# Substitutions in a minibinder against NADH-quinone oxidoreductase

The target was NADH-quinone oxidoreductase from an unclassified member of candidate division Zixibacteria.

Target sequence: MTSEEIKKIVTEKFPDKLKEAKILGFEPSFIVEKGTVLEVCRFVKESKELSFDLLSCMSGADYPDRFEMVYLLFSFSRKHKMSLKVQLPKDNPEVESATAVWKGADWYEREIAELLGIKFKNHPDLRPLLLPEDWNEGYPLRKDWTGKDFIKMPDVK

Starting binder sequence: MKKILSVKDDGYRIELYPLGKFYIARLYDPEGNTVFSRRIKPDRARRIIKRQNFDFFLSFLYQ

In silico complex, binder last:
Amino acid sequence: MTSEEIKKIVTEKFPDKLKEAKILGFEPSFIVEKGTVLEVCRFVKESKELSFDLLSCMSGADYPDRFEMVYLLFSFSRKHKMSLKVQLPKDNPEVESATAVWKGADWYEREIAELLGIKFKNHPDLRPLLLPEDWNEGYPLRKDWTGKDFIKMPDVK
Amino acid sequence: MKKILSVKDDGYRIELYPLGKFYIARLYDPEGNTVFSRRIKPDRARRIIKRQNFDFFLSFLYQ
């Protein structure tokens, strides 16, 4: 399906709930309200025409006034892609876990929570994955993070 | 934080930083916002450092 065909289907299903967005190399892209994001995710996965059965990647964006969740979606059967963005306030960045739709969201969400500090409601096991258990140096993926590397690289010879 | 690599294309840039046993990457838009960020495993980081190419680096961010 073309980008315009995907856009037509999604915007007709969710009138007034989406804003058009851009992500370099991953269009069509939409900004979705955080209260609506799971409904949109289920629709684009379960629609026979769209069939977005793969969460290719998740990431967080760090803007001066907000965080954004970014979801990169792919359909193996249809060979097309789309992306979603959800804007979150910086003082309480929280969104529903996408693990209810794609099992593959599990590790992405653990990584993002640990490294960027976004909270994922109803995630089945939101525990540290990468950083030491006693980590207290903040969130390394944030733009203004100034913490120290906790493991020095060994000299090679 | 110590920057290992910065590659640019059309006002965007992607930067790579070490953190413990892994790396982190940040994609910046032309206004300087971090619009995509993630962990990069050491084997991917070595290939990114060798190629030093925006499109190559971007492809790994989206995987």
């Amino acid at each position: 399906m073309t980008s315009e065909e995907i856009k037509k289907i999604v915007t007709e299903k969710f009138p007034d709930k989406l804003k058009e967005a851009k992500i370099l190399g991953f269009e069509p892209s939409f900004i979705v309200e955080k209260g609506t994001v799971l409904e949109v995710c289920r629709f684009v996965k379960e629609s026979k025409e769209l069939s977005f059965d793969l969460l290719s990647c998740m990431s967080g964006a760090d803007y001066p006034d907000r965080f954004e969740m970014v979801y990169l979606l792919f359909s193996f059967s249809r060979k097309h892609k789309m992306s979603l963005k959800v804007q979150l306030p910086k003082d309480n960045p929280e969104v529903e876990s996408a693990t209810a739709v794609w099992k593959g969201a599990d590790w992405y969400e653990r990584e993002i929570a640990e490294l960027l500090g976004i909270k994922f409601k109803n995630h089945p096991d939101l525990r540290p994955l990468l950083l030491p258990e006693d980590w207290n140096e903040g969130y390394p993926l944030r733009k203004d993070w100034t913490g120290k590397d906790f493991i020095k690289m060994p000299d090679v010879k | 934080m110590k920057k290992i690599l910065s590659v640019k294309d059309d006002g965007y840039r992607i930067e790579l930083y070490p953190l413990g046993k892994f790396y982190i990457a940040r994609l910046y838009d032309p206004e300087g916002n971090t619009v995509f960020s993630r962990r990069i495993k050491p084997d991917r980081a070595r290939r990114i450092i060798k190629r030093q190419n925006f499109d190559f680096f971007l492809s790994f961010l989206y995987q």

All structures and effects on binding were computed rather than measured, and may be mistaken.

## Trial 1: F22W+A25L+L61R

With F22W+A25L+L61R, predicted affinity fell far below that of the starting design. Binder Phe22 had rested against target Leu115 and Leu130, while Ala25 and Leu61 only grazed the target. All three replacements were larger, so crowding was plausible, but the variant could not be placed reliably enough to tell.

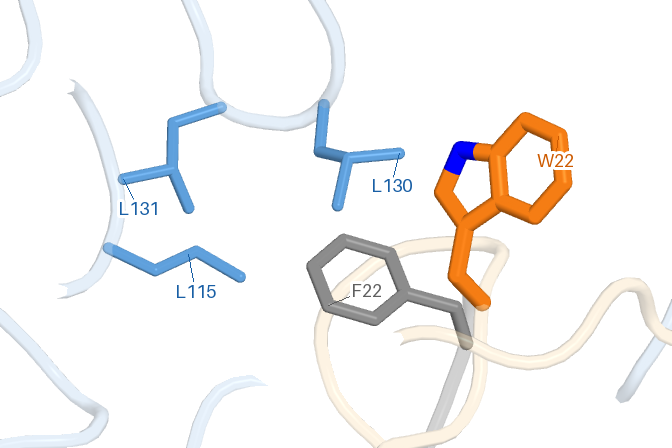
F22W beside target Leu115, Leu130 and Leu131, with the old side chain gray, the new one orange and target residues blue. These views use one predicted model apiece and draw its polar contacts as dashes; the text counts only contacts that most of the models share.

## Trial 2: S37D+R39E

S37D+R39E lowered predicted affinity relative to the start. Binder Arg39 had formed a salt bridge with target Glu111, and binder Ser37 had hydrogen-bonded to target Ser59 and Gly60 beside Leu141. No dependable complex emerged, but glutamate probably repelled Glu111, and aspartate may have been costly to bury against a leucine.

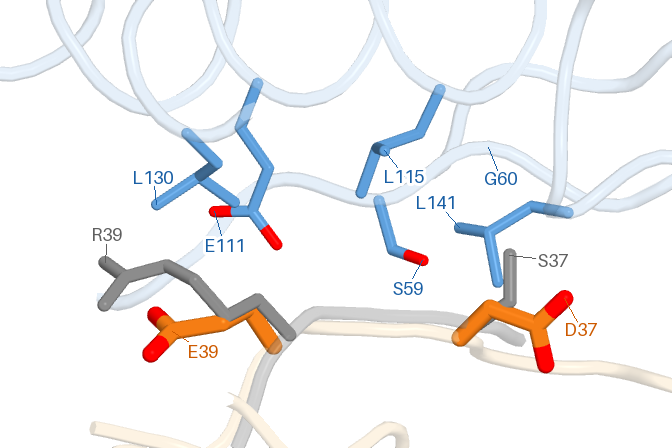
S37D+R39E with target Ser59, Gly60, Glu111 and Leu141.

## Trial 3: I24L+Y62F+Q63I

After I24L+Y62F+Q63I, predicted affinity fell sharply, and the binder's position became uncertain. Binder Tyr62, on the second helix, had nestled against target Leu24, Phe26 and Leu72 and hydrogen-bonded to the Leu24 backbone. Phenylalanine lacks the hydroxyl for that bond. This was a plausible cause, though inseparable from the changes to binder Ile24, beside target Leu141, and the peripheral binder Gln63.

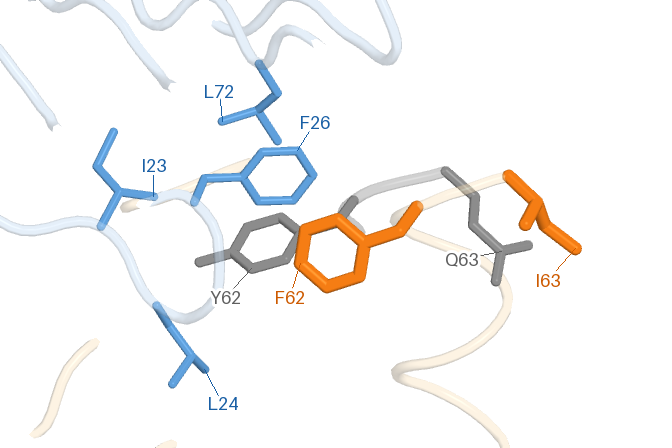
Y62F+Q63I with target Ile23, Leu24, Phe26 and Leu72.

## Trial 4: L19D+N33L

L19D+N33L brought a large fall in predicted affinity. Binder Leu19 had lain against target Pro140, Trp145 and Phe150, and binder Asn33 against target Tyr63. The new contacts were unresolved, but a carboxylate among those nonpolar rings would likely give up water for little return.

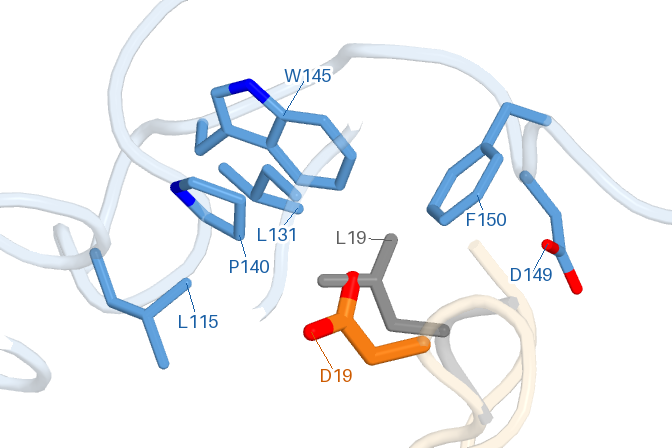
L19D, laid onto the earlier design's pose, near target Pro140, Trp145 and Phe150.

## Trial 5: L19V+F36A

For L19V+F36A, predicted affinity dropped steeply, leaving the start as the best design so far. Binder Phe36, on the fourth strand, had covered target Cys57, Ser59, Val70 and Leu72. Alanine probably left a gap there, while valine shortened the reach of binder position 19. No trustworthy arrangement was available to confirm either idea.

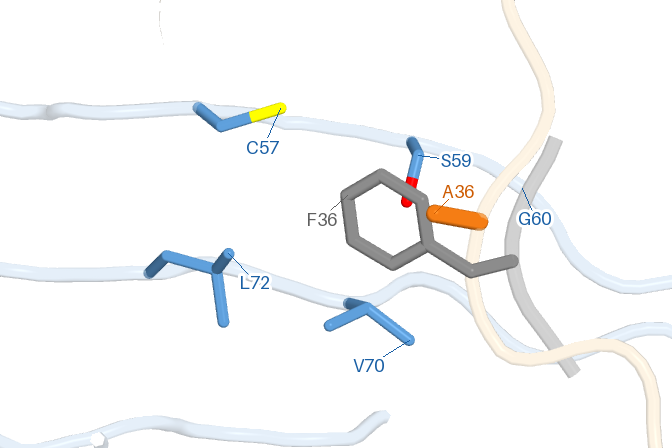
F36A with target Cys57, Ser59, Val70 and Leu72.

## Trial 6: I24L+Y28D

I24L+Y28D raised predicted affinity, and the variant became the best design so far. On the binder's third strand, Leu24 kept isoleucine's contact with target Leu141 and also reached Pro140. Binder Asp28 formed a salt bridge with target Lys143, which tyrosine had only brushed. The gain could have come from nonpolar fit, charge pairing or both.

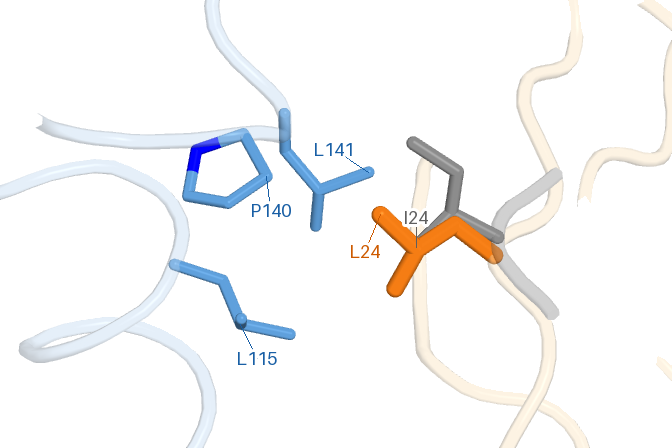
I24L with target Leu115, Pro140 and Leu141.

## Trial 7: I4Q+F54Y

When I4Q+F54Y was added to that design, predicted affinity fell markedly. Binder position 4 had no lasting target contact with either residue. Binder Phe54 had leaned on target Leu24, whereas the more polar tyrosine hardly reached it. The binder shifted, and its Tyr12 contact and Tyr62 hydrogen bond to the same leucine disappeared, suggesting that these interactions depended on one another.

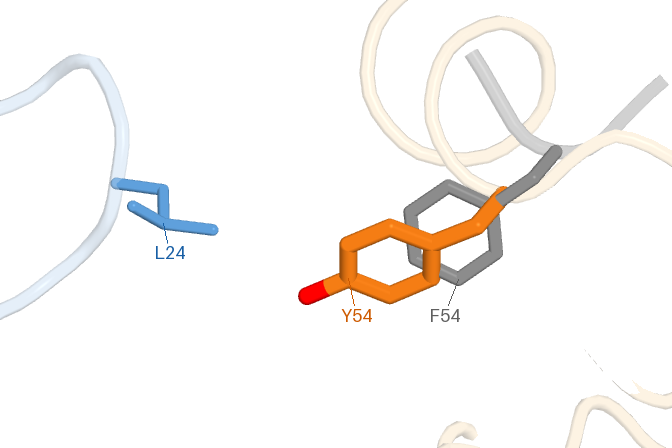
F54Y beside target Leu24.

## Trial 8: Y17H+L24R

Y17H+L24R sent predicted affinity far down. Binder position 17 stayed off the interface, while binder Arg24 retained target Leu141 but lost Pro140. The binder moved, separating its Leu19 from target Pro140 and its Ser37 from target Leu141. A long, charged side chain probably suited this hydrophobic patch poorly.

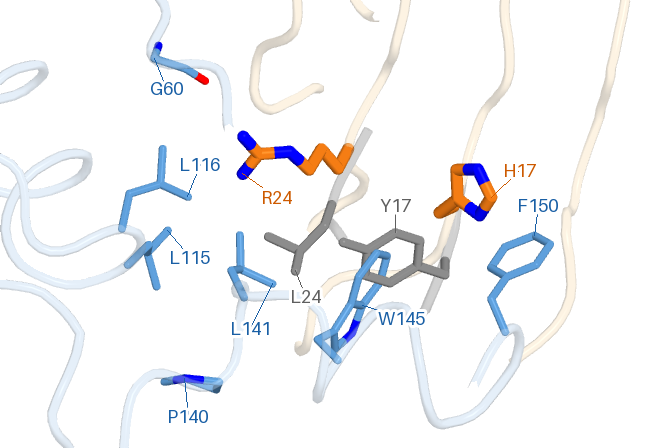
Y17H+L24R with target Leu115, Pro140, Leu141 and Trp145.

## Trial 9: Y17L+V35L

With Y17L+V35L, predicted affinity fell heavily, and no reliable binding mode was found. Binder Val35 had touched target Tyr63, while binder Tyr17 had no steady partner on the target. Valine branches at its beta carbon and favors strands, so leucine may have weakened the fourth strand, although Y17L could also have disturbed the fold.

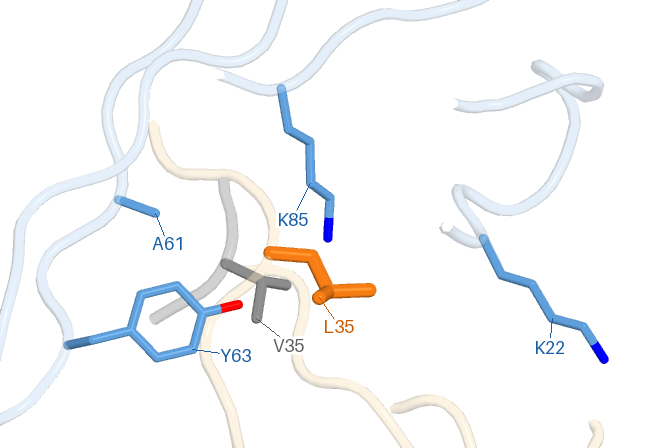
V35L near target Ala61 and Tyr63.

## Trial 10: K3T+G32D

K3T+G32D produced a rise in predicted affinity, and both substitutions were carried forward. Binder Asp32 preserved glycine's backbone hydrogen bond to target Lys143 and added a salt bridge to it. That seemed the likelier contributor, since binder position 3 lay outside the interface. The rise came despite binder Arg13 now sitting near the like-charged Lys143.

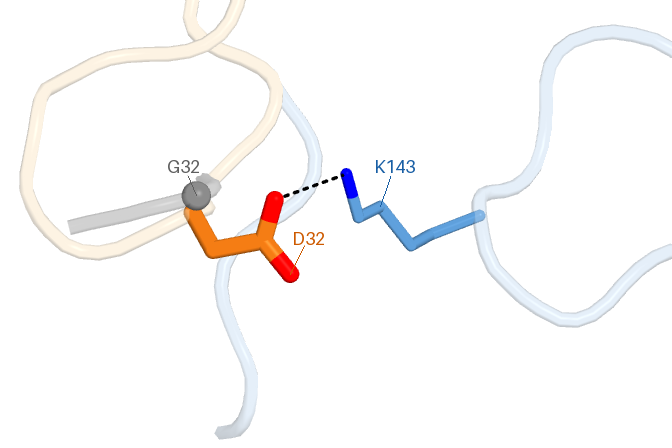
G32D beside target Lys143.

## Trial 11: R39Q+Y62D

Following R39Q+Y62D, predicted affinity plunged. Binder Gln39 still touched target Glu111 and Leu130 but could not form the salt bridge. Binder Asp62 retained only target Phe26, giving up tyrosine's contacts with target Leu24, Ser56 and Leu72. The binder shifted and its Arg38 paired with Glu111, apparently too little to compensate, as its Tyr12 and Phe54 also left target Leu24.

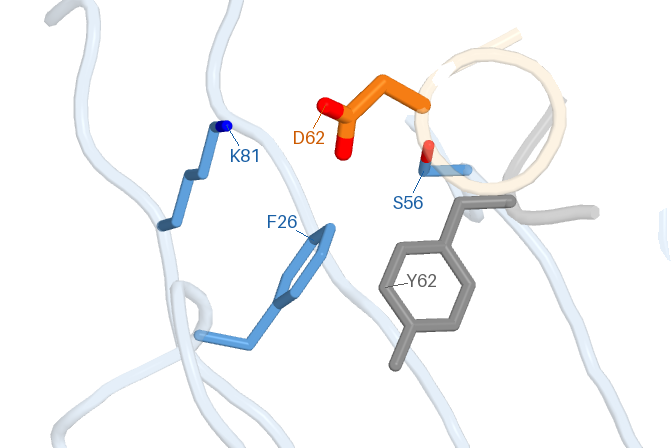
Y62D, with the old binder laid onto the new pose, near target Phe26, Ser56 and Lys81.

## Trial 12: K21R+F22L+S37A

K21R+F22L+S37A lifted predicted affinity, giving a new best design so far. Binder Ala37 kept target Ser59 and Leu141 and bonded backbone to backbone with Gly60, replacing serine's side-chain bond. Binder Leu22 still met target Leu130, and binder Arg21 made no steady contact. Elsewhere, binder Leu19 reached target Trp135 and binder Phe36 reached target Ile23. Alanine may have allowed closer strand pairing, though its effect was not isolated.

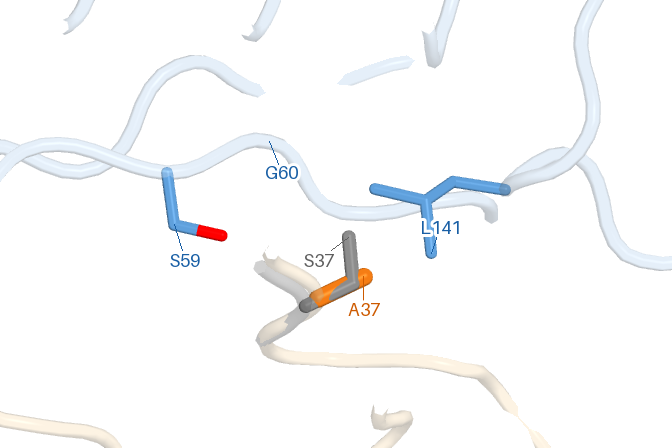
S37A with target Ser59, Gly60 and Leu141.

## Trial 13: L22G+D32N

With L22G+D32N, predicted affinity fell. Binder Gly22 had no side chain to offer target Leu130, and binder Asn32 replaced the salt bridge to target Lys143 with a hydrogen bond. Binder Leu19 also lost target Trp135 and Trp145. Reduced nonpolar contact and the missing charge could each have contributed.

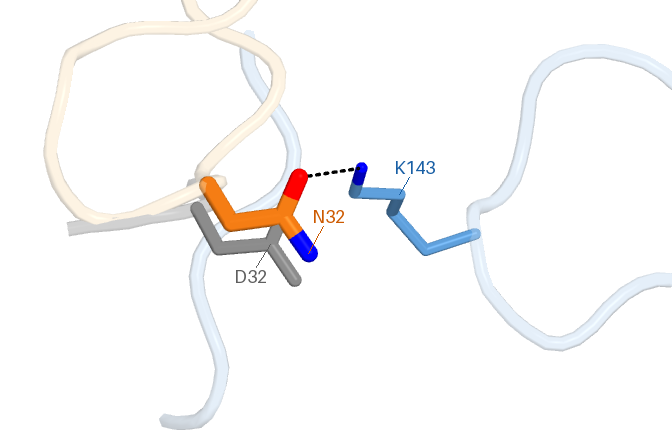
D32N beside target Lys143.

## Trial 14: D32E+Y62F

D32E+Y62F cut predicted affinity severely, with no convincing placement of the binder. Glutamate kept the charge that had paired with target Lys143 but lengthened the side chain. Phenylalanine removed the hydroxyl that bonded to the backbone of target Leu24. Together with trial 3, this cast suspicion on Y62F, although it was never tested alone.

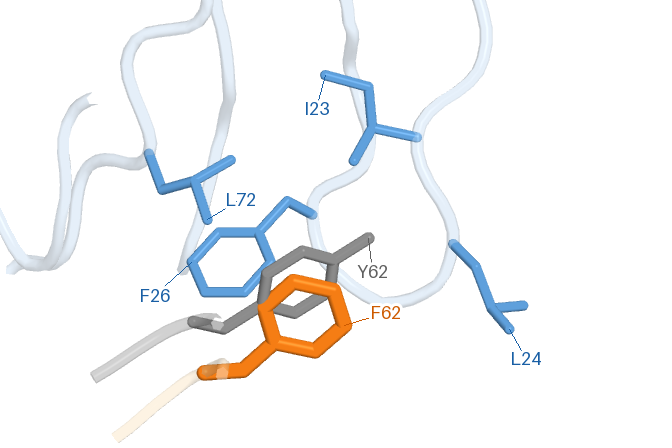
Y62F with target Ile23, Leu24, Phe26 and Leu72.

## Trial 15: L22I+A37V

After L22I+A37V, predicted affinity was much lower. Binder Ile22 maintained the contact with target Leu130. Binder Val37 gained target Leu116 but lost the backbone bond to target Gly60, and the binder's Met1, Tyr12 and Leu19 lost contacts too. Valine's bulk probably held the strands apart, outweighing its extra hydrophobic contact.

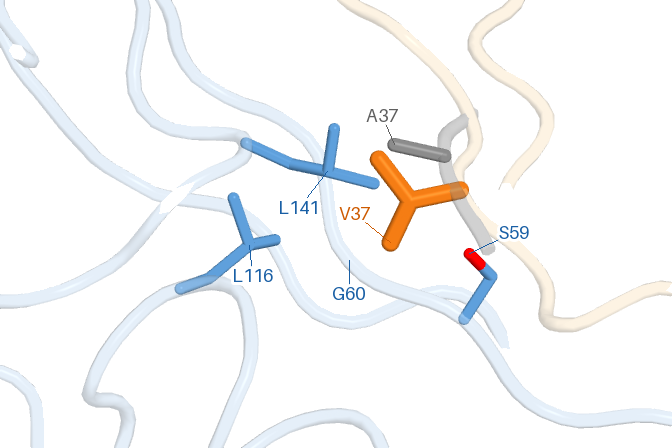
A37V with target Ser59, Gly60, Leu116 and Leu141.

## Trial 16: L24N+D29S

L24N+D29S led to a steep fall in predicted affinity. Binder Leu24 had sat against target Pro140 and Leu141, whereas binder Asp29 had only skimmed target Tyr63. The new complex was too uncertain to interpret, but as in trial 8, a polar residue at binder position 24 was a plausible mismatch.

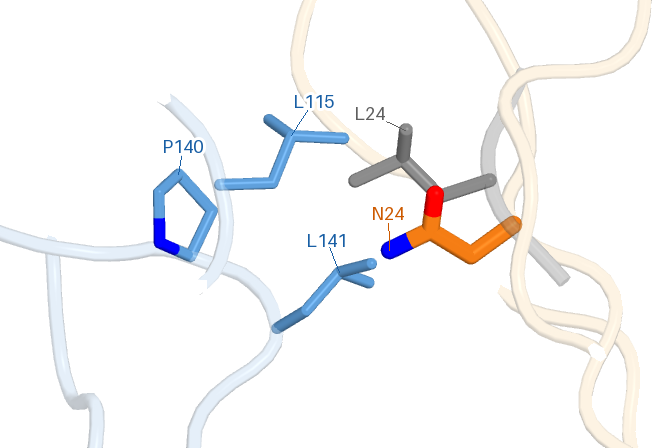
L24N with target Leu115, Pro140 and Leu141.

## Trial 17: T34N+V35L

For T34N+V35L, predicted affinity fell a long way. Binder Asn34 bonded to the backbone of target Asp62 through its side chain, replacing threonine's main-chain pairing. Binder Leu35 made only glancing contact with target Tyr63, where valine had fitted closely. Removing neighboring beta-branched residues may have loosened the strand.

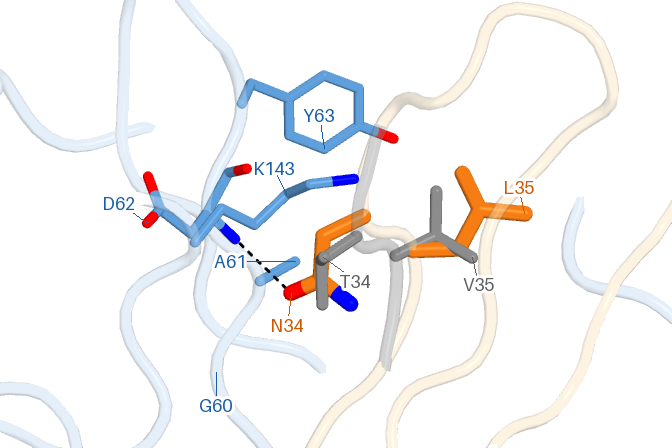
T34N+V35L with target Asp62, Tyr63 and Lys143.

## Trial 18: D32Q+F54L

D32Q+F54L greatly lowered predicted affinity. Glutamine removed the binder charge paired with target Lys143, and leucine replaced the aromatic ring lying against target Leu24. Either loss could have mattered, but without a credible model of the complex the cause remained open.

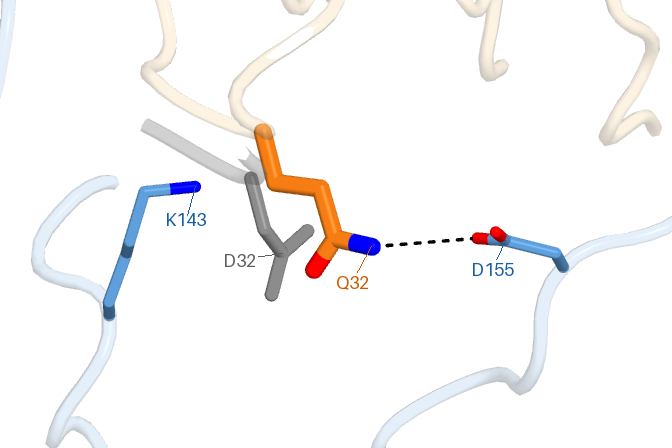
D32Q with target Lys143 and Asp155.

## Trial 19: P18K+T34I

With P18K+T34I, predicted affinity rose, and both substitutions were kept. Binder Ile34, beta-branched like threonine, preserved the backbone pairing with target Asp62 and traded a hydrogen bond to target Lys143 for close contact with both residues. Binder position 18 remained off the interface, though removing proline may have helped its strand.

Binder Leu24 exchanged target Pro140 for Leu115. Target Lys143 lost its salt bridge with binder Asp28, but also its unfavorable proximity to binder Arg13. These mixed changes did not single out a cause.

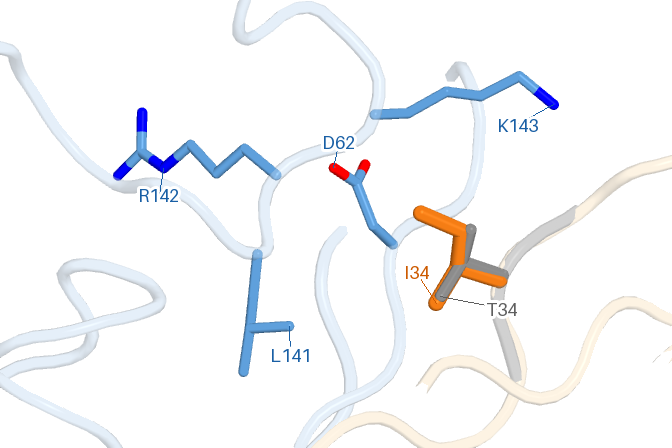
T34I with target Asp62, Leu141, Arg142 and Lys143.

## The final design

The design from trial 19 was the best overall, with predicted affinity far above the start. It carried K3T+P18K+K21R+F22L+I24L+Y28D+G32D+T34I+S37A.

Final binder sequence: MKTILSVKDDGYRIELYKLGRLYLARLDDPEDNIVFARRIKPDRARRIIKRQNFDFFLSFLYQ

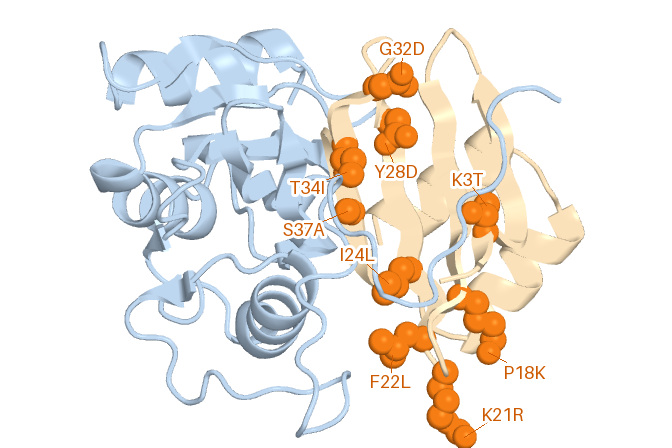
The whole final complex, with the target pale blue, the binder pale orange and side chains that differ from the start as orange spheres.

## What this target wants from a binder

The predictions favored a binder strand paired with the target backbone at Gly60 and Asp62. It fared best with beta-branched residues at binder positions 34 and 35, a large hydrophobic Phe36 and a small Ala37.

Around that strand, they favored binder leucines at 19, 22 and 24 against target Leu115, Leu130, Pro140, Leu141 and Trp145. Binder Tyr12, Phe54, Leu58 and Tyr62 gathered around target Leu24, with Tyr62 supplying a hydrogen bond. Binder Arg39 paired with target Glu111, and binder Arg26, never varied, bonded to the target backbone from Pro140 to Arg142. Aspartates near target Lys143 accompanied gains, although their salt bridges did not persist in the final model.

Because substitutions always came in groups, preferences at single positions remained inferences. Within that limit, the predictions argued against polar residues at binder positions 19 and 24, shrinking Phe36, enlarging Ala37, removing the positive charge at 39, and replacing Phe54 or Tyr62.